Target: PII-uridylyltransferase/Glutamine-synthetase adenylyltransferase domain-containing protein from unclassified Deltaproteobacteria, possibly a single domain of it.

Target sequence: MNLEECSNLPGWELVEKGICDLRDGRLTEHSWLVTCAVTRLRALGLEIPNAEAGSTEAELQLYRLLVSSEVSDPYYRYNSMLRRLVSFEQALEAVVWRERRAAASDRPELASVQSS

Starting minibinder sequence: SELEKKLEEAEKVKKELEEDSEDYKIYSKVITKLKELIKMIKKGESKKKILSYLKSFKDILTNILINNPFIEGGEVLFMVKPRLIIIIVELENQ

Here is the predicted structure of the unmutated complex.
Amino acid sequence: MNLEECSNLPGWELVEKGICDLRDGRLTEHSWLVTCAVTRLRALGLEIPNAEAGSTEAELQLYRLLVSSEVSDPYYRYNSMLRRLVSFEQALEAVVWRERRAAASDRPELASVQSS
Amino acid sequence: SELEKKLEEAEKVKKELEEDSEDYKIYSKVITKLKELIKMIKKGESKKKILSYLKSFKDILTNILINNPFIEGGEVLFMVKPRLIIIIVELENQ
Repeated sequence: MNLEECSNLPGWELVEKGICDLRDGRLTEHSWLVTCAVTRLRALGLEIPNAEAGSTEAELQLYRLLVSSEVSDPYYRYNSMLRRLVSFEQALEAVVWRERRAAASDRPELASVQSS
Repeated sequence: SELEKKLEEAEKVKKELEEDSEDYKIYSKVITKLKELIKMIKKGESKKKILSYLKSFKDILTNILINNPFIEGGEVLFMVKPRLIIIIVELENQ
């Protein structure tokens, strides 16, 4: 994945911080946020170190961390962070789709392979 | 309610899916679980029964999303889980 393509996407600042925190072994709101979506983020081409795919506790750990640190608006921040992550994933997927569509135009026979 | 909004969003995605597709089967399962959860809450089922159901549903969604990273409308399913988490924590704090 091209860093330039990621750096302009909405939500990259949260995802980048989460990846840095994971690389350093820090358990933060950003590290938990990235862990919530690690399977999809990796499938979209991101290298994400030290995150366990299939953890059912990442969303709970994130919410509990937000409650302990920001008592007045933990519900808002929780939803806001997750929606920004979704926005990033959607923007990244659009980049991946654009590249795949361009490749399919150069090789139409490959574009007809689909069902699976 | 917020759960009813999640149900409506999931049904909207399901309408665009082919009935014999795996994605359609997954959405059907999630929709059924959302409908039952809403029914349990409206009926006034016990806190313990609702919590047990919520935790089971949360785990099912987690497995779906892990095994289907490119499922159609996946952001809709992804955002169901946070709502379950909020309800779980609220009920546990009562």

Every structure and outcome below reflects a computational prediction of the interface, not a laboratory measurement.

## Trial 1: F78A/I85V

The F78A/I85V form of the binder is predicted to grip the target far less tightly than the starting design, which remains the running best. In binder helix 4, Phe78 lies against target Cys36, Ala37, Leu82, Leu85 and Val86, whereas alanine only grazes Val86. Binder Val85 keeps isoleucine's contacts with target Glu59 and Leu60 and adds Tyr78. Uncovering the nonpolar patch beneath the ring is the likelier cost, although neither replacement is tested alone.

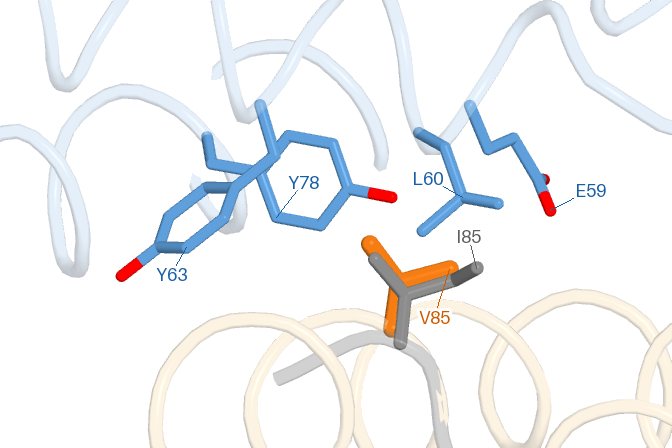
I85V near target Glu59, Leu60, Tyr63 and Tyr78, with the old side chain gray, the new one orange and target residues blue. In every panel, a dashed line is a polar contact in that particular model; a bond that most other predictions lack is treated as absent in the text.

## Trial 2: F70N

If the binder undergoes F70N, its complex with the target is expected to form far less readily, and the replacement is dropped. Phe70, in the binder loop before helix 4, covers target Ala43 and Leu44. Asparagine leaves both and merely brushes target Glu93 and Ser116. A small polar amide is presumably a poor partner for this hydrophobic surface.

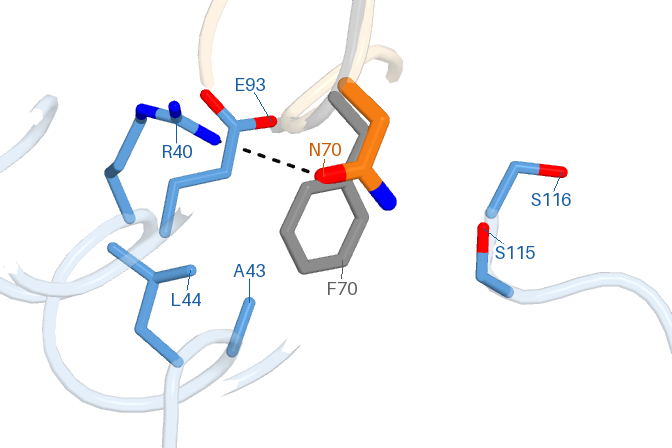
F70N with target Arg40, Ala43, Leu44, Glu93 and Ser116.

## Trial 3: M79F

Carrying M79F, the binder is predicted to attach with about equal firmness, so the running best is unchanged. Met79 of binder helix 4 touches target Leu82 and Val86; phenylalanine retains both and reaches Arg83. Elsewhere, hydrogen bonds to target Thr56 appear, while contacts with Ala43 and Leu85 lapse. The site seems to accept another long hydrophobic side chain without net benefit.

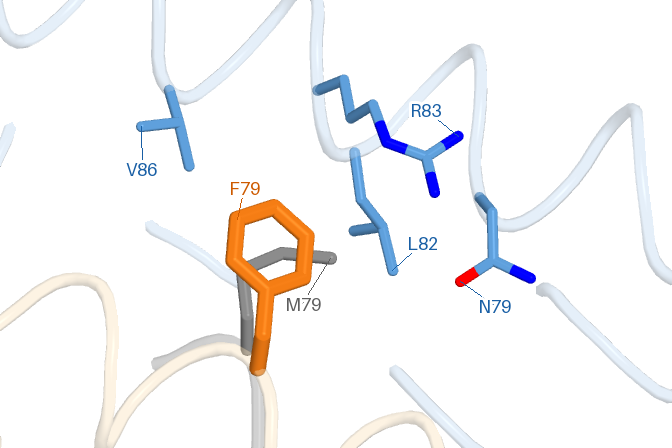
M79F with target Asn79, Leu82, Arg83 and Val86.

## Trial 4: P82Y/I86L

The modelled interface after P82Y/I86L is plausibly much less stable, and the pair is discarded. In binder helix 4, Pro82 rests against target Tyr78 and Leu82, and Ile86 against target Tyr63, Tyr75 and Tyr78. The variant cannot be placed reliably, so its contacts are unknown. Tyrosine may be too bulky for the space proline occupies, but leucine could also contribute.

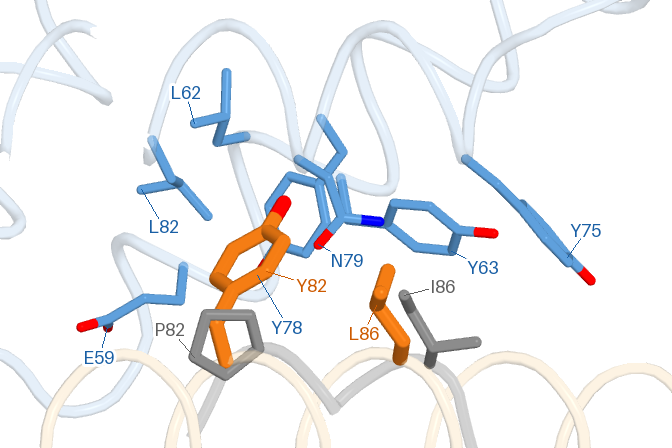
P82Y/I86L, laid onto the earlier design's pose, with target Tyr63, Tyr75, Tyr78 and Leu82.

## Trial 5: E90L

The E90L form is predicted to grip the target about as tightly as the running best and is not adopted. Neither glutamate nor leucine at this position in binder helix 4 makes a persistent target contact, which may explain why removing the charge matters little. Elsewhere, binder Phe70 picks up target Trp97.

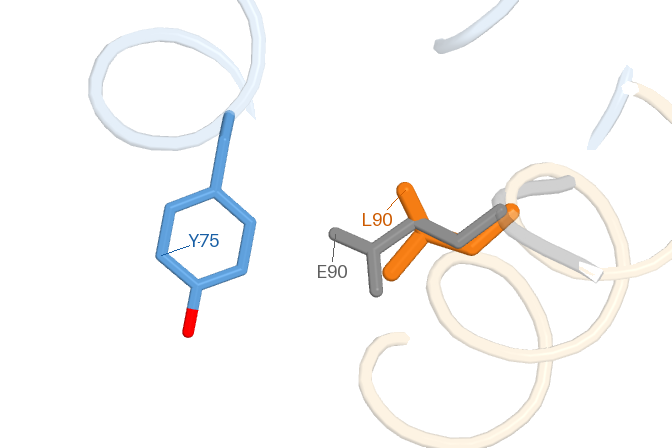
E90L near target Tyr75.

## Trial 6: P82V/E90R

With P82V/E90R, the complex is expected to form much less readily, and the running best stands. No dependable pose emerges to compare with the fit of binder Pro82 against target Tyr78 and Leu82. Branched valine may crowd those residues. Binder Glu90 has no stable contact to lose, but an effect of reversing its charge cannot be excluded.

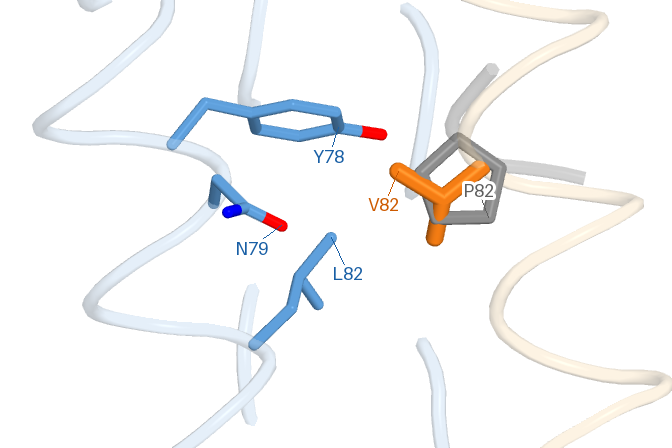
P82V with target Tyr78, Asn79 and Leu82.

## Trial 7: P69E/E90S

A binder carrying P69E/E90S is predicted to attach far less firmly, so neither replacement is kept. Pro69, in the binder loop, touches target Ala43 and forms a backbone hydrogen bond to target Arg40. Glutamate preserves the bond but loses Ala43, while binder Ser90, like Glu90, has no lasting target partner. These small differences hardly explain so large a decline; proline may help by stiffening the loop.

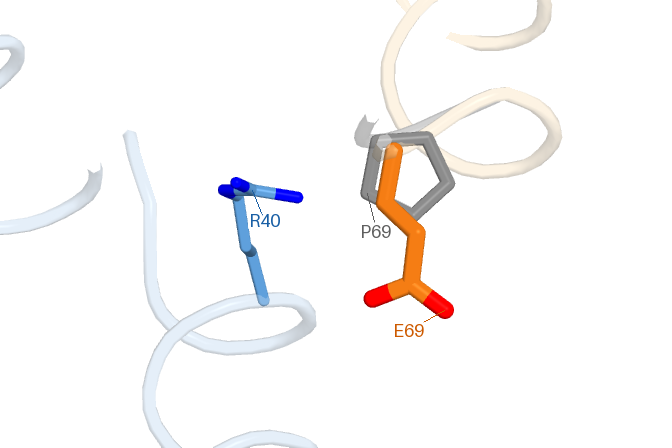
P69E near target Arg40, with the old binder laid onto the new pose.

## Trial 8: M79V

After M79V, the computed interface is plausibly far less stable, and methionine stays. Binder Met79 reaches target Leu82 and Val86, but the valine variant finds no convincing binding position. Since phenylalanine is tolerated, hydrophobicity alone appears insufficient. Valine is shorter than either, and its branching next to the backbone is less favorable in a helix.

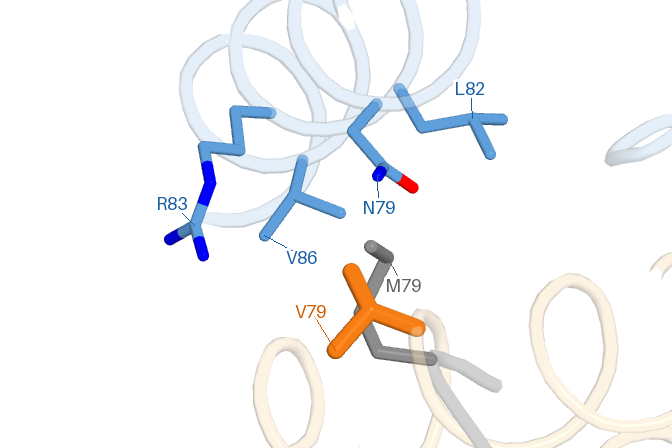
M79V with target Asn79, Leu82, Arg83 and Val86.

## Trial 9: E75Q/P82L

The E75Q/P82L form is predicted to hold the target much less tightly and is set aside. In the running best, binder Glu75 of helix 4 touches target Val86, and binder Pro82 meets target Tyr78 and Leu82. The variant's placement is too uncertain to assign contacts. Crowding at binder position 82 would fit the tyrosine and valine results, though each comes with a second replacement.

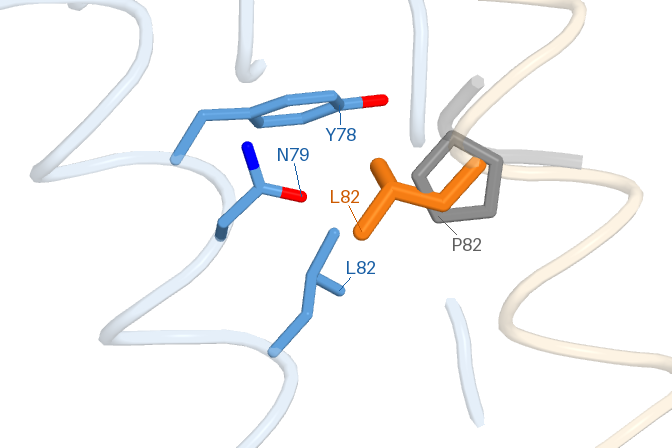
P82L, laid onto the earlier design's pose, with target Tyr78, Asn79 and Leu82.

## Trial 10: I86A

If the binder undergoes I86A, the complex is expected to form far more readily, and this variant becomes the running best. Alanine keeps isoleucine's contacts with target Tyr63 and Tyr75 but gives up Tyr78. Meanwhile, Glu2 of binder helix 1 comes against target Tyr75 and hydrogen bonds to it. A small, helix-favoring residue may let the binder settle more comfortably among the tyrosines than isoleucine or leucine does.

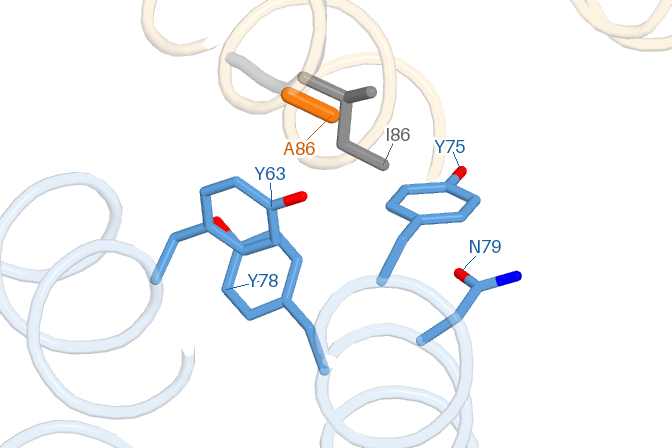
I86A with target Tyr63, Tyr75, Tyr78 and Asn79.

## Trial 11: M79N

Carrying M79N, the binder is predicted to attach much less firmly than the running best, so the replacement is rejected. Binder Met79 here contacts target Leu82, Arg83 and Val86, whereas asparagine engages nothing consistently. The binder shifts, gaining some contacts elsewhere but losing its hydrogen bonds to target Tyr75 and Arg40. Together with the phenylalanine and valine results, this suggests a need for both reach and nonpolar surface.

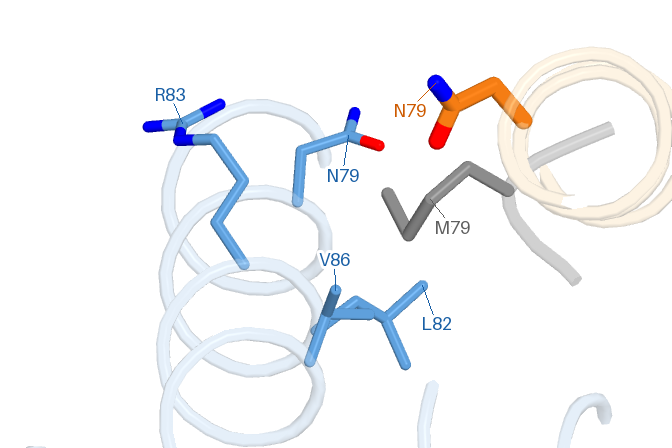
M79N with target Asn79, Leu82, Arg83 and Val86.

## Trial 12: P82G

The modelled interface after P82G is plausibly more stable, and the replacement joins I86A in the running best. Glycine trades proline's packing against target Tyr78 and Leu82 for a backbone hydrogen bond to Tyr78. Binder Arg83 now meets target Tyr75, binder Val89 reaches target Arg64, and binder Glu90 hydrogen bonds to target Tyr63. Binder Glu2 loses its hydrogen bond, and binder Ile85 leaves target Tyr63 and Tyr78. Removing the side chain probably permits a closer approach, consistent with the poor showing of bulkier residues here.

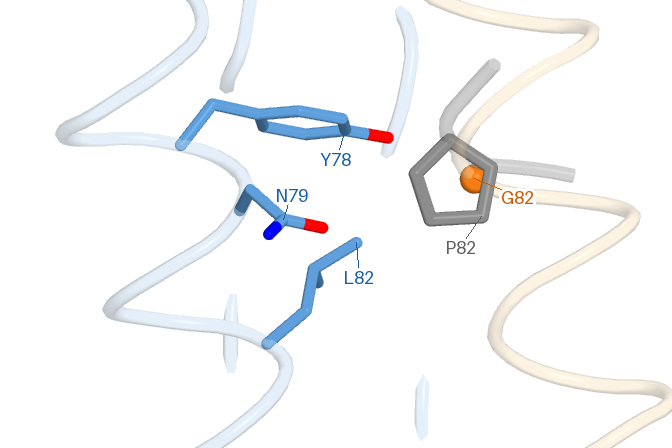
P82G with target Tyr78, Asn79 and Leu82.

## Trial 13: V89I

The V89I form is predicted to grip the target far less tightly, and valine is retained. Val89 of binder helix 4 sits against target Tyr63 and Arg64; isoleucine keeps Tyr63 but exchanges Arg64 for Leu60. That exchange alone does not account for the size of the effect. The site may be too snug for an extra carbon.

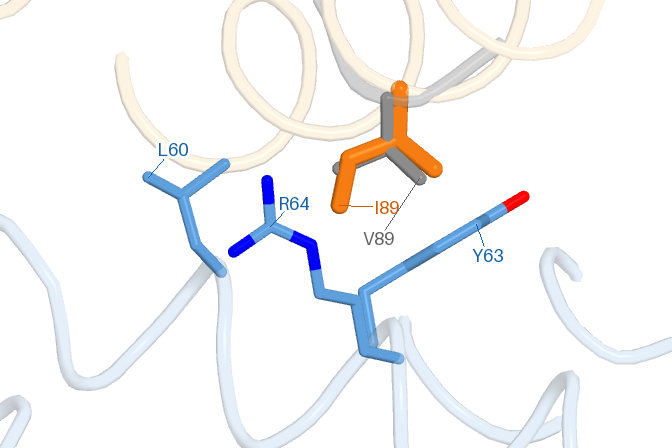
V89I with target Leu60, Tyr63 and Arg64.

## Trial 14: I85Y

With I85Y, the complex is expected to form much less readily, leaving the running best in place. Binder Ile85 lies against target Glu59 and Leu60, but the tyrosine variant yields no trustworthy pose. Valine preserves those contacts in trial 1, so the site probably suits a compact aliphatic group better than a long aromatic one.

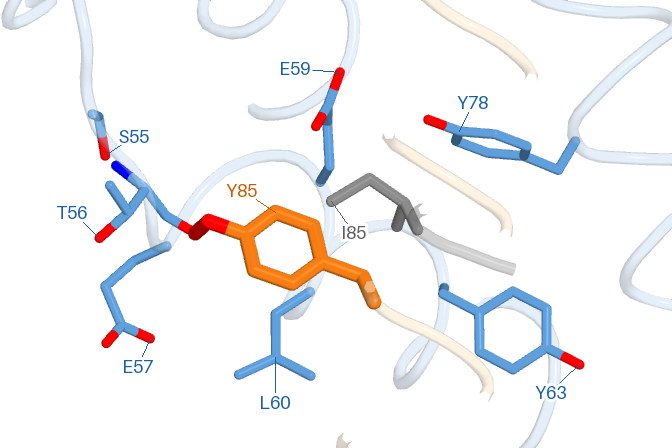
I85Y with target Thr56, Glu59, Leu60, Tyr63 and Tyr78.

## Trial 15: E9D/E90Q

A binder carrying E9D/E90Q is predicted to attach far less firmly, and both glutamates stay. In binder helix 1, Glu9 grazes target Arg83, a contact the shorter aspartate does not sustain. Binder Glu90 touches and hydrogen bonds to target Tyr63, whereas glutamine only skims Tyr63 and Tyr75; binder Val89 also leaves target Arg64. Position 90, uninvolved in trial 5, may matter now that it engages Tyr63, although its effect is not isolated.

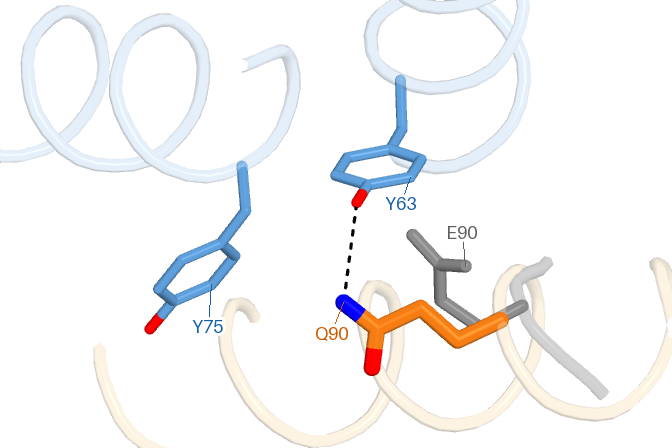
E90Q with target Tyr63 and Tyr75.

## Trial 16: D23E/N93L

After D23E/N93L, the computed interface is plausibly more stable, and both replacements enter the running best. Position 23 in binder helix 2 has no regular target contact with either residue. At the end of binder helix 4, Asn93 scarcely reaches target Val67, while leucine packs against it. In binder helix 3, Lys58 gains a salt bridge to target Glu59 and contact with Leu60, and Thr62 hydrogen bonds to that glutamate. Contacts with target Cys36, Gly54 and Thr56 are lost. The hydrophobic leucine–valine pairing is a reasonable explanation, but D23E may contribute indirectly.

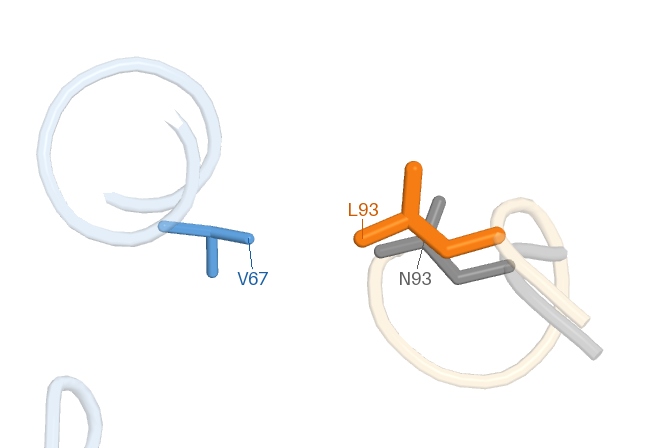
N93L with target Val67.

## Trial 17: K58N/F70L

The K58N/F70L form is predicted to grip the target less tightly and is not carried forward. Binder Asn58 hydrogen bonds to target Thr56 in place of lysine's salt bridge to Glu59 and contact with Leu60. Binder Thr62 also disengages from target Glu59. Binder Leu70 still covers target Ala43 and Leu44, unlike asparagine in trial 2. Weaker pairing with Glu59 may explain the decline, though a cost from the smaller leucine remains possible.

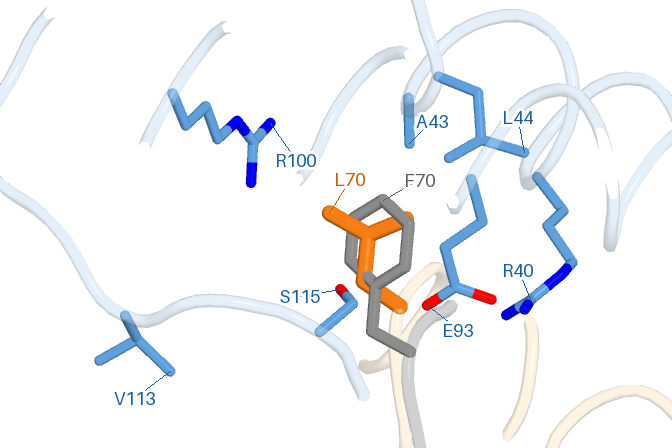
F70L with target Arg40, Ala43, Leu44 and Glu93.

## Trial 18: L65T/F78W

If the binder undergoes L65T/F78W, the complex is expected to form far less readily, so the running best is unchanged. Leu65 of binder helix 3 lightly touches target Thr39, and threonine loses this contact. Binder Trp78 retains phenylalanine's contacts with target Ala37, Leu82, Leu85 and Val86 and adds Cys36 and Arg40. However, binder Lys58 and Thr62 lose their bonds to target Glu59. The larger ring may displace helix 3, or threonine may destabilize it.

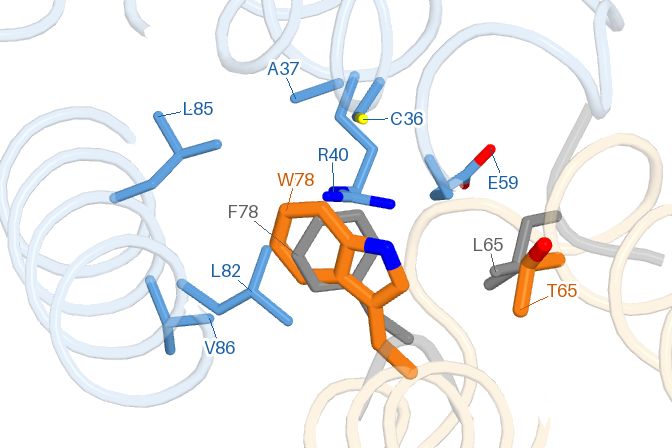
F78W/L65T with target Cys36, Ala37, Arg40, Glu59, Leu82, Leu85 and Val86.

## Final design

The best design overall carries D23E/P82G/I86A/N93L. Its interface is confidently modelled, and it is predicted to bind far better than the starting design.

Final sequence: SELEKKLEEAEKVKKELEEDSEEYKIYSKVITKLKELIKMIKKGESKKKILSYLKSFKDILTNILINNPFIEGGEVLFMVKGRLIAIIVELELQ

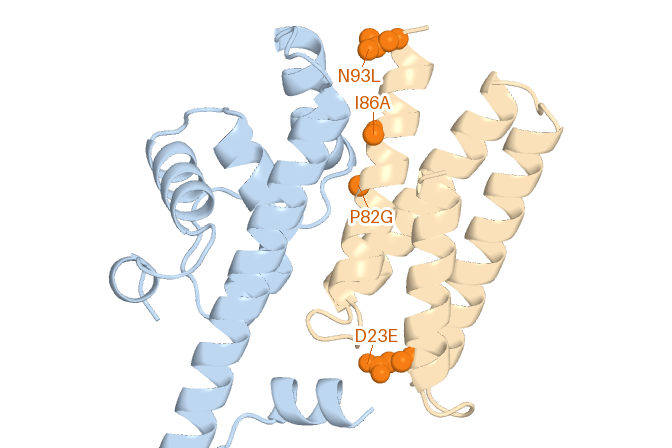
The whole final complex, with the target pale blue, the binder pale orange and side chains that differ from the start as orange spheres.

## What the predictions favor

The predictions favor a binder whose helix 4 carries most of the interface, with side chains closely matched to the available space. Large hydrophobic residues suit the target's Leu82/Val86 patch: phenylalanine at binder position 78, and methionine or phenylalanine at 79. Facing target Tyr63, Tyr75 and Tyr78, very small residues are preferred, with glycine at binder position 82 and alanine at 86. Binder Ile85 and Val89 provide compact packing near target Leu60, and binder Leu93 extends the nonpolar contact to target Val67.

In the binder loop, Pro69 and Phe70 cover target Ala43 and Leu44, with a backbone hydrogen bond to target Arg40. The favored design also pairs binder Lys58, Thr62 and Lys81 with target Glu59, binder Glu90 with target Tyr63, and binder Glu92 with target Arg64, although these polar contacts are not tested individually.

Single replacements argue against asparagine at binder positions 70 and 79, valine at 79, tyrosine at 85 and isoleucine at 89. Paired replacements suggest, less certainly, avoiding bulk at 82, alanine or tryptophan at 78, and the loss of Pro69 or Lys58.